# Side-chain replacements in a minibinder against an HTH domain-containing protein

The site on this HTH domain-containing protein from Pseudomonadota poses a mixed chemical problem. Its helices present leucine and methionine beside charged side chains and loop backbone, so a binder must cover nonpolar surface while compensating any polar groups it removes from water.

Target sequence: MLDVIGQRQRTVLNLLLENKEGLTIDQMAASLGITRTAVREHVGSLERDRLVAPGAFALSTGGRPGRRYALTARGLAMFPKHYDLMARMLLEALTQRLGSAEAERELRALGAKLATQLKSKVAGRSLPERARAVAALMRELGYEASARESGETSIEALNCVYHELAQADQTVCALDLALIEDLTDAQVEHRACMARGDNACVFCLRQKSEIRNQKSEA

Starting binder sequence: MSKKEKVEKILEEFEKKLTNPEEYRVFLLVQLVFSVLVKQADKKGMSEDERDEELEEFKDFLKEFGGFR

Predicted starting complex, target first:
Amino acid sequence: MLDVIGQRQRTVLNLLLENKEGLTIDQMAASLGITRTAVREHVGSLERDRLVAPGAFALSTGGRPGRRYALTARGLAMFPKHYDLMARMLLEALTQRLGSAEAERELRALGAKLATQLKSKVAGRSLPERARAVAALMRELGYEASARESGETSIEALNCVYHELAQADQTVCALDLALIEDLTDAQVEHRACMARGDNACVFCLRQKSEIRNQKSEA
Amino acid sequence: MSKKEKVEKILEEFEKKLTNPEEYRVFLLVQLVFSVLVKQADKKGMSEDERDEELEEFKDFLKEFGGFR
Repeated sequence: MLDVIGQRQRTVLNLLLENKEGLTIDQMAASLGITRTAVREHVGSLERDRLVAPGAFALSTGGRPGRRYALTARGLAMFPKHYDLMARMLLEALTQRLGSAEAERELRALGAKLATQLKSKVAGRSLPERARAVAALMRELGYEASARESGETSIEALNCVYHELAQADQTVCALDLALIEDLTDAQVEHRACMARGDNACVFCLRQKSEIRNQKSEA
Repeated sequence: MSKKEKVEKILEEFEKKLTNPEEYRVFLLVQLVFSVLVKQADKKGMSEDERDEELEEFKDFLKEFGGFR
């Protein structure tokens, strides 16, 4: 009994996993070969558990728009995460084709490109304000990031790019470093790195002074 | 339509289906690897059959792990 109830809800979740933009009740009913009433019952239960949510209306042919239902972030979390494995395989392919040095440069360029797209969302007159804003943006990107201000301004990330992969290949940290450098407009020291065995990635920030590169070597 | 354009269309369709930040981060890596594959195929002068096979394998990989259609 419990398995049958969980199995049908699981079937709806699987269908929505394959259709992340969402499906209407009619679309789910047609795909699953069950009644609209049965679909509504399953979706209602999943919605109460916050595993699915209503979204934008889909235009229907010849009739009223149907409301789409899609997985929430909580609903997506119910599935095994293939993304860590996929990311590992992609990074290994990149490194095998380019070598570590060039792969690092490409990942740094990717981080800088992402920063350009997000720069307008970083507000703050002070470095601590910008660090808090960047940590918040990083959380929107799936990082477990927080800003610290005790003494030095820093950003700590407990799941740098693809946490499990960081333990095997520190090249992925170049993406985060470039992202943070460009978004904060700061000098960034990668103080701690999970790829080196630390418990977290810690990016310590120094304000670029109005006299740039005063501390440069000769 | 070029093979590059075919894969680009598949990636556009996947982008429309992204619903969470972890998928977006993986998608950025997918785009990077794709660009590297194209650049290296061009640089190595791969035959059209070799390039097609590699792009098809990349597409099949994405379908299996990323939910591409």

All structures are predicted, and all effects on binding are computed from them rather than measured. Each step modifies the incumbent, the best design so far. Replacements are always in the 69-residue binder, and their contact partners belong to the target.

## Helix 2 and the leucine-rich surface

The first step is V33L+E54Q+E64A. Binder V33 touches target L90, E54 forms a salt bridge with R97, and E64 has no consistent partner. The modelled interaction gets stronger, and all three replacements are retained. L33 reaches A93 and L94 as well as L90, Q54 only grazes R97, and A64 remains unengaged. Broader nonpolar coverage may outweigh the lost salt bridge, although the contributions are not separated.

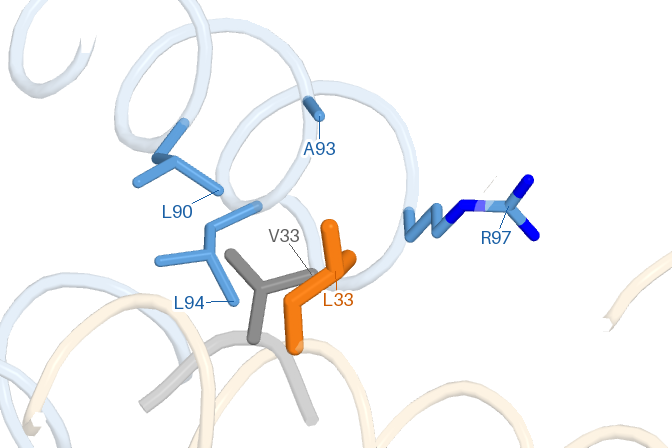
V33L beside target L90, A93, L94 and R97, with the old side chain gray, the new one orange and target residues blue. These views use one predicted model apiece and draw its polar contacts as dashes; some don't hold up in repeat predictions, and the text doesn't count them.

L32R changes a leucine lying against target L94, E106 and L110. It is predicted to destabilize the complex severely and is discarded. No reliable binding arrangement emerges, so new contacts cannot be assigned. Burying a charge between leucines probably costs more than pairing with E106 could repay.

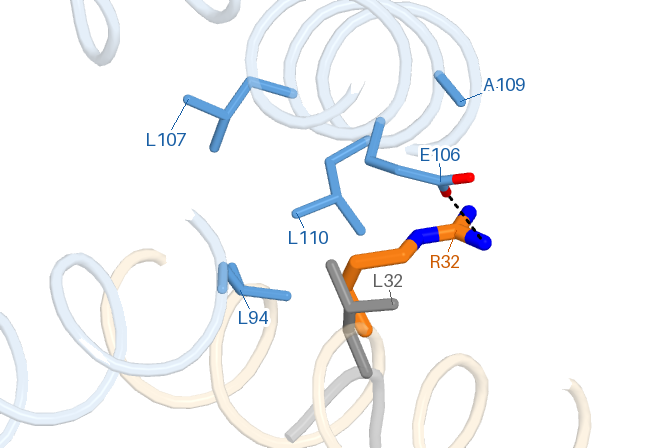
L32R with target L94, E106, L107 and L110.

In E22I+L28W+L33W, the outgoing E22 contacts target Y83, L28 contacts L110 and L114, and L33 contacts L90, A93 and L94. The calculation disfavors the combination, and the incumbent stands. I22 stays on Y83, W28 meets L114 and L141, and W33 adds R97. The binder also shifts, suggesting that the bulky indole rings gain their contacts at the expense of overall fit.

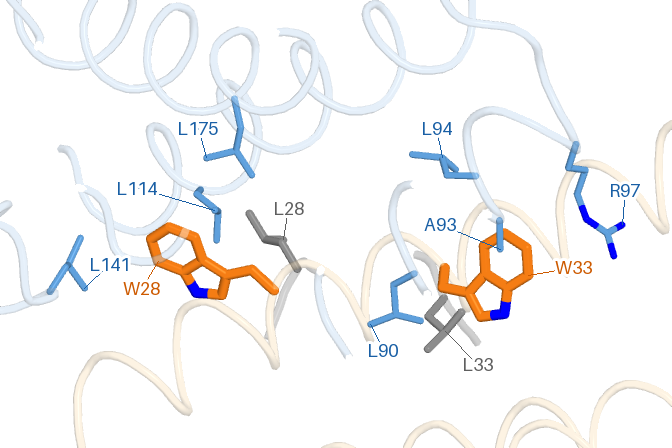
L28W and L33W among target L90, A93, L94, R97, L114 and L141.

P21V replaces a proline that rests on target L141 near the start of helix 2. This is expected to enhance affinity and is carried forward. V21 contacts L118, E140 and L141; elsewhere, binder R25 gains a salt bridge to D176, and both R25 and L29 reach L175. Valine plausibly fills the local surface better and lets the helix settle without the constraint of the proline ring.

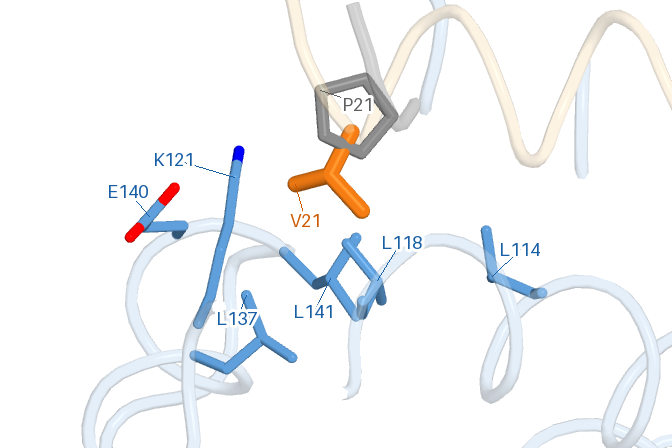
P21V near target L118, E140 and L141.

L37M alters a side chain lying along target R97. Predicted binding is essentially unchanged, so leucine stays. Methionine meets the same arginine, and its flexibility apparently adds nothing.

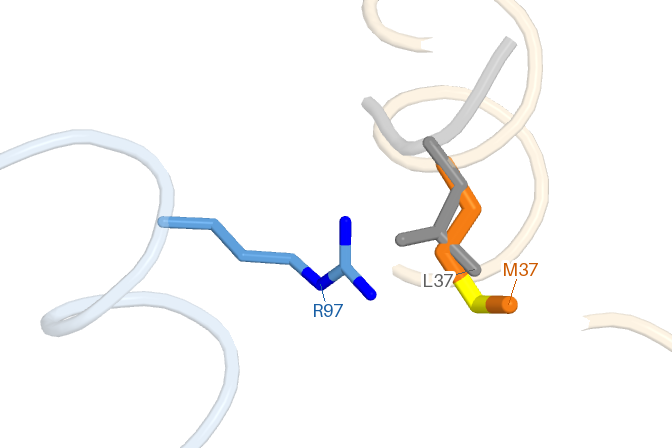
L37M beside target R97.

## The Y83 region and the neighboring helical face

V30L+F68Q changes V30, which touches target L90, and F68, which has no persistent contact. The pair is predicted to stabilize the complex and enters the incumbent. L30 still touches L90, while Q68 lies along P80 through Y83 and hydrogen-bonds to the backbone of F79, K81 and H82. An amide can satisfy loop peptide groups as a phenyl ring cannot, a plausible source of the gain, though L30 may contribute.

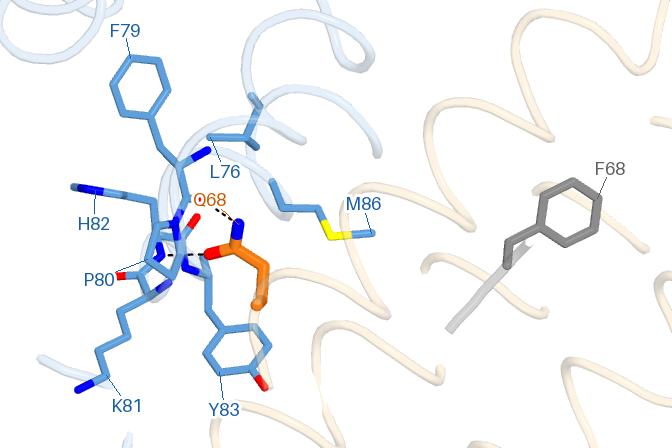
F68Q beside target F79 through Y83, with the old binder superimposed on the new pose.

Next comes R25M+L28M+F65L. Binder R25 contacts target L114, L141 and L175, hydrogen-bonds to Y162 and the L141 backbone, and pairs with D176. L28 touches L110, K113 and L114, and F65 touches Y83 and M86. The modelled interaction gets much weaker, and the set is dropped. M25 merely brushes Y143 and Y162, M28 loses L114, L65 loses M86, and binder Q68 gives up some loop hydrogen bonds. Methionine cannot reproduce the arginine's polar network, which likely matters alongside the reduced packing.

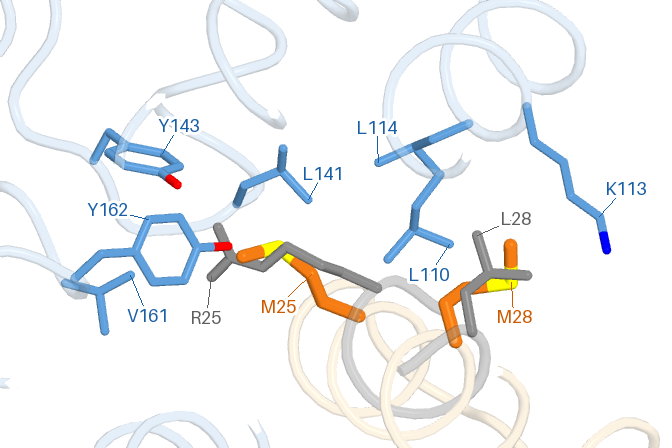
R25M and L28M with target L110, K113, L114, L141, Y143 and Y162.

V26W replaces a valine seated on target Y83 and M86. It is predicted to impair binding greatly and is not kept. W26 reaches Y83, A87 and Y162, but binder E23 loses its hydrogen bond to Y83, and L29 loses A87 and L175. The large ring appears to crowd its neighbors out of position.

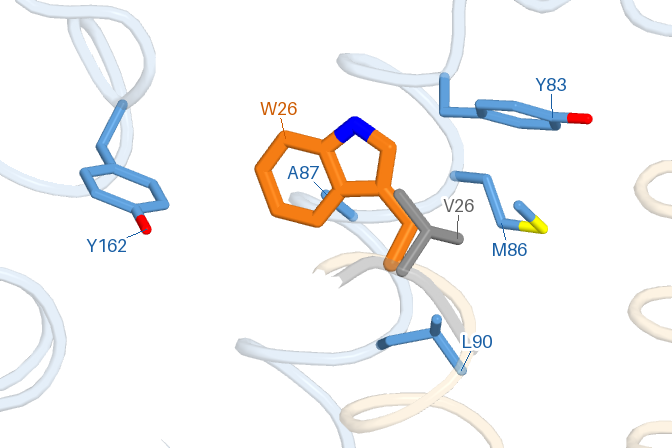
V26W among target Y83, M86, A87 and Y162.

L29T+Q54N+Q68I involves L29, set among target A87, L90, L91 and L175; Q54, at the edge of R97; and Q68, bonded to the loop backbone. Affinity is expected to fall, leaving the incumbent in place. T29 keeps only L90, and I68 has no lasting contact. N54 and binder E57 gain polar contacts with R97, while Q40 loses its hydrogen bond there. These gains seem insufficient to offset the lost packing and loop bonds.

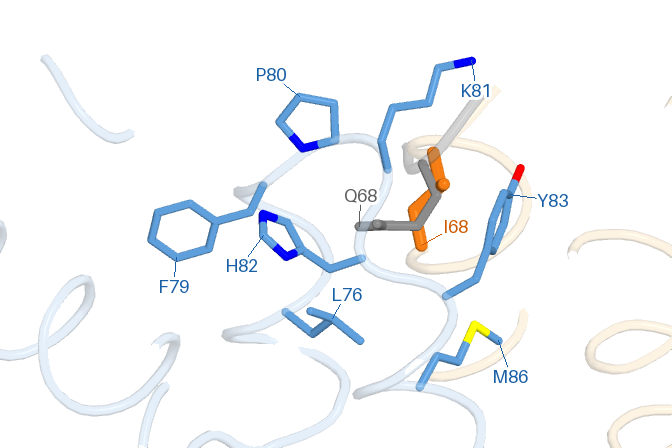
Q68I with target L76, F79 through Y83, and M86.

In L37V+Q54E+F65N, the original L37 and, marginally, Q54 touch target R97, while F65 covers Y83 and M86. The calculation strongly disfavors this step, and it is rejected. V37 still meets R97 and E54 restores the salt bridge, but N65 retains only M86, and binder A64 and Q68 lose contacts. Exchanging an aromatic ring for a small amide may loosen this end of helix 3.

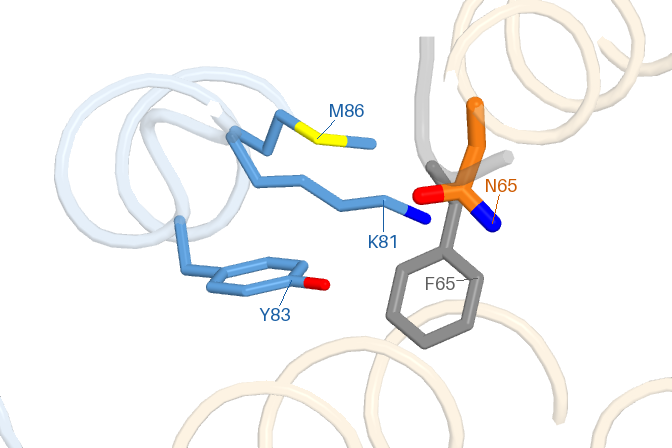
F65N near target K81, Y83 and M86.

## Helix 1 and the start of helix 2

E5K reverses a charge on helix 1 that has no regular target partner. The predicted effect is negligible, and E5 remains. K5 is likewise unengaged, consistent with its distance from the interface, although binder Q68 loses its packing against K81.

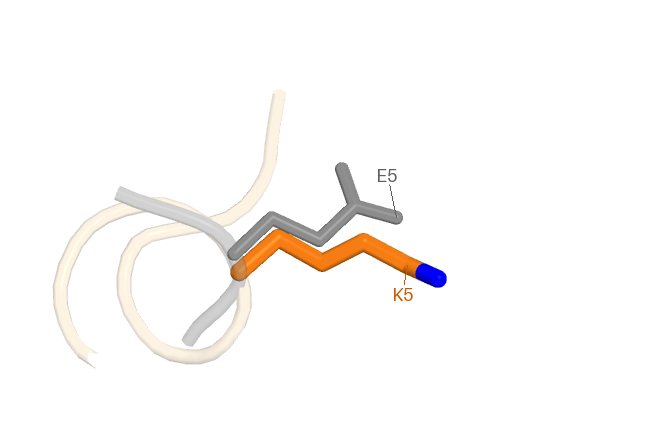
E5K, with no target residue close enough to be drawn.

E22Q+Y24R+L30M changes E22 on target Y83, Y24 on L114 and Q117, and L30 on L90. Together they are predicted to improve binding, and all are adopted. Q22 adds L141 and a hydrogen bond to the E140 backbone. R24 keeps L114 and hydrogen-bonds to Q117, M30 spans M86 and L90, and binder V26 gains A87. The benefit may combine new hydrogen-bond donors at the rim with fuller central packing.

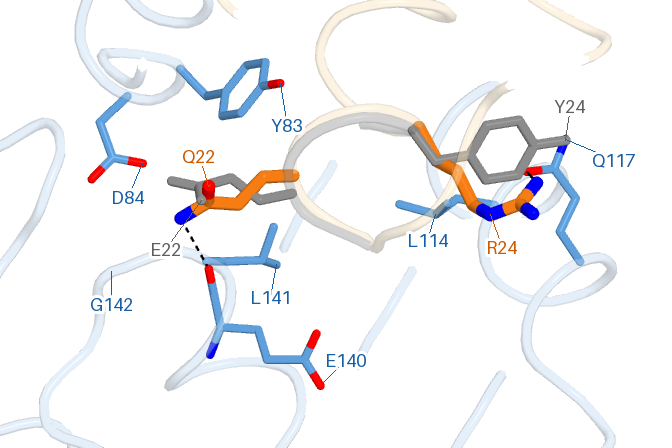
E22Q and Y24R with target Y83, L114, Q117, E140 and L141.

## Helix 3 and the surface around M86

In V26I+Q31E+Q68M, V26 contacts target Y83, M86 and A87, Q31 skims K113, and Q68 bonds to the loop. The modelled interaction is about as strong as before, so the incumbent is retained. I26 adds L90, E31 forms a salt bridge with K113, and M68 trades the loop hydrogen bonds for packing on L76, Y83 and M86. Gains and losses may cancel.

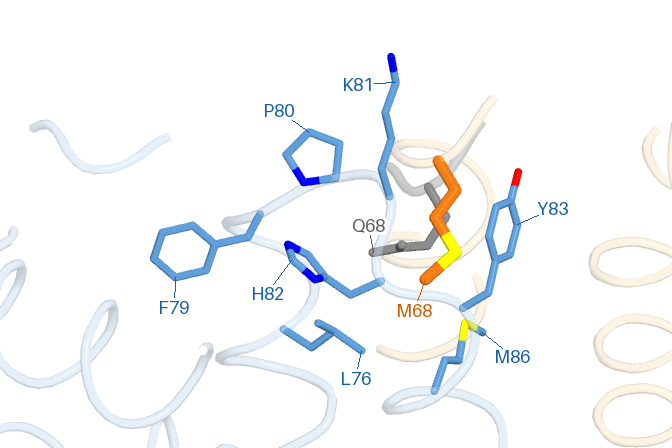
Q68M beside target L76, F79 through Y83, and M86.

L37Y+F61V+F65I replaces L37 at target R97, F61 at A73, M86, M89 and L90, and F65 at Y83 and M86. The set is expected to reduce affinity sharply and is discarded. Y37 stays on R97, V61 disengages, I65 keeps only M86, and binder V26, M30 and D60 also lose contacts. Shrinking both aromatic side chains probably leaves this surface poorly covered, though an effect of Y37 is not excluded.

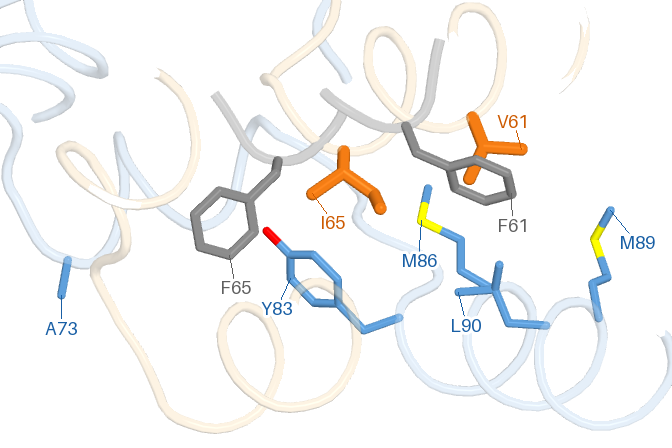
F61V and F65I with target A73, Y83, M86, M89 and L90.

K63E changes a lysine that scarcely reaches target A77. The calculation is indifferent, and K63 stays. Glutamate makes the same glancing contact, suggesting that charge matters little here.

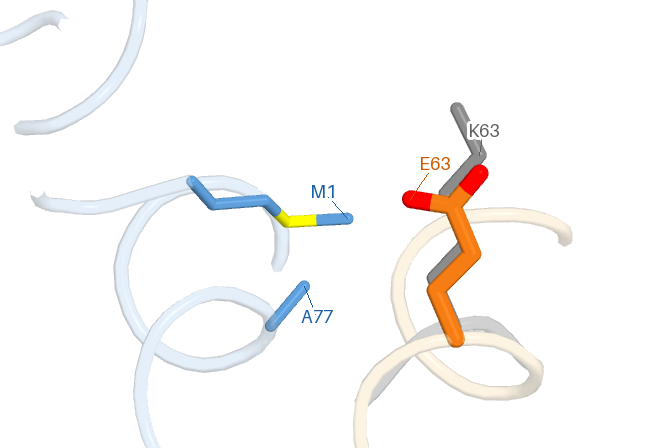
K63E near target M1 and A77.

F61V alone removes the ring contacting target A73, M86, M89 and L90. Predicted stability hardly changes, and the incumbent keeps F61. Valine only brushes A73, M86 and L90, so the contacts do not explain this tolerance. The large penalty for L37Y+F61V+F65I therefore likely arises from its other replacements or from their combination with F61V.

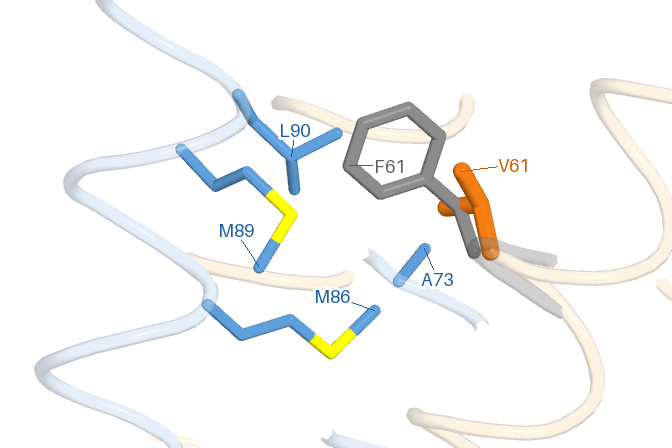
F61V with target A73, M86, M89 and L90.

## The assembled interface

The best design overall carries P21V+E22Q+Y24R+V30M+V33L+E54Q+E64A+F68Q. Its interface is confidently modelled, and its predicted binding is far stronger than that of the starting design.

Final binder sequence: MSKKEKVEKILEEFEKKLTNVQERRVFLLMQLLFSVLVKQADKKGMSEDERDEQLEEFKDFLKAFGGQR

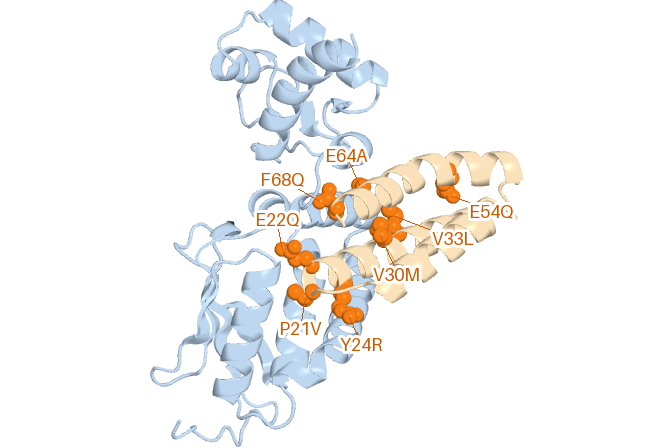
The final complex, with the target pale blue, the binder pale orange and side chains that differ from the start as orange spheres.

The predictions favor a helix 2 face of moderately sized nonpolar side chains: valine at binder position 21, valine or perhaps isoleucine at 26, leucine at 28, 29, 32 and 33, and methionine at 30. Beside this face they favor polar groups with specific partners, with R25 engaging target L141, Y162 and D176, Q22 the E140 backbone, and R24 Q117. On helix 3, the preferred arrangement places F65 over target Y83 and M86 and Q68 against the loop backbone, although methionine at 68 is tolerated in combination. Every step that replaces F65 is strongly disfavored, but this preference, like most of the others, is inferred from grouped replacements.

The calculations argue most directly against arginine at 32 and tryptophan at 26. Less directly, they discourage tryptophan at 28 and 33, a small polar residue at 29, and loss of R25. The individual replacements at 5, 37, 61 and 63 make little predicted difference, and a salt bridge from position 54 to target R97 appears dispensable.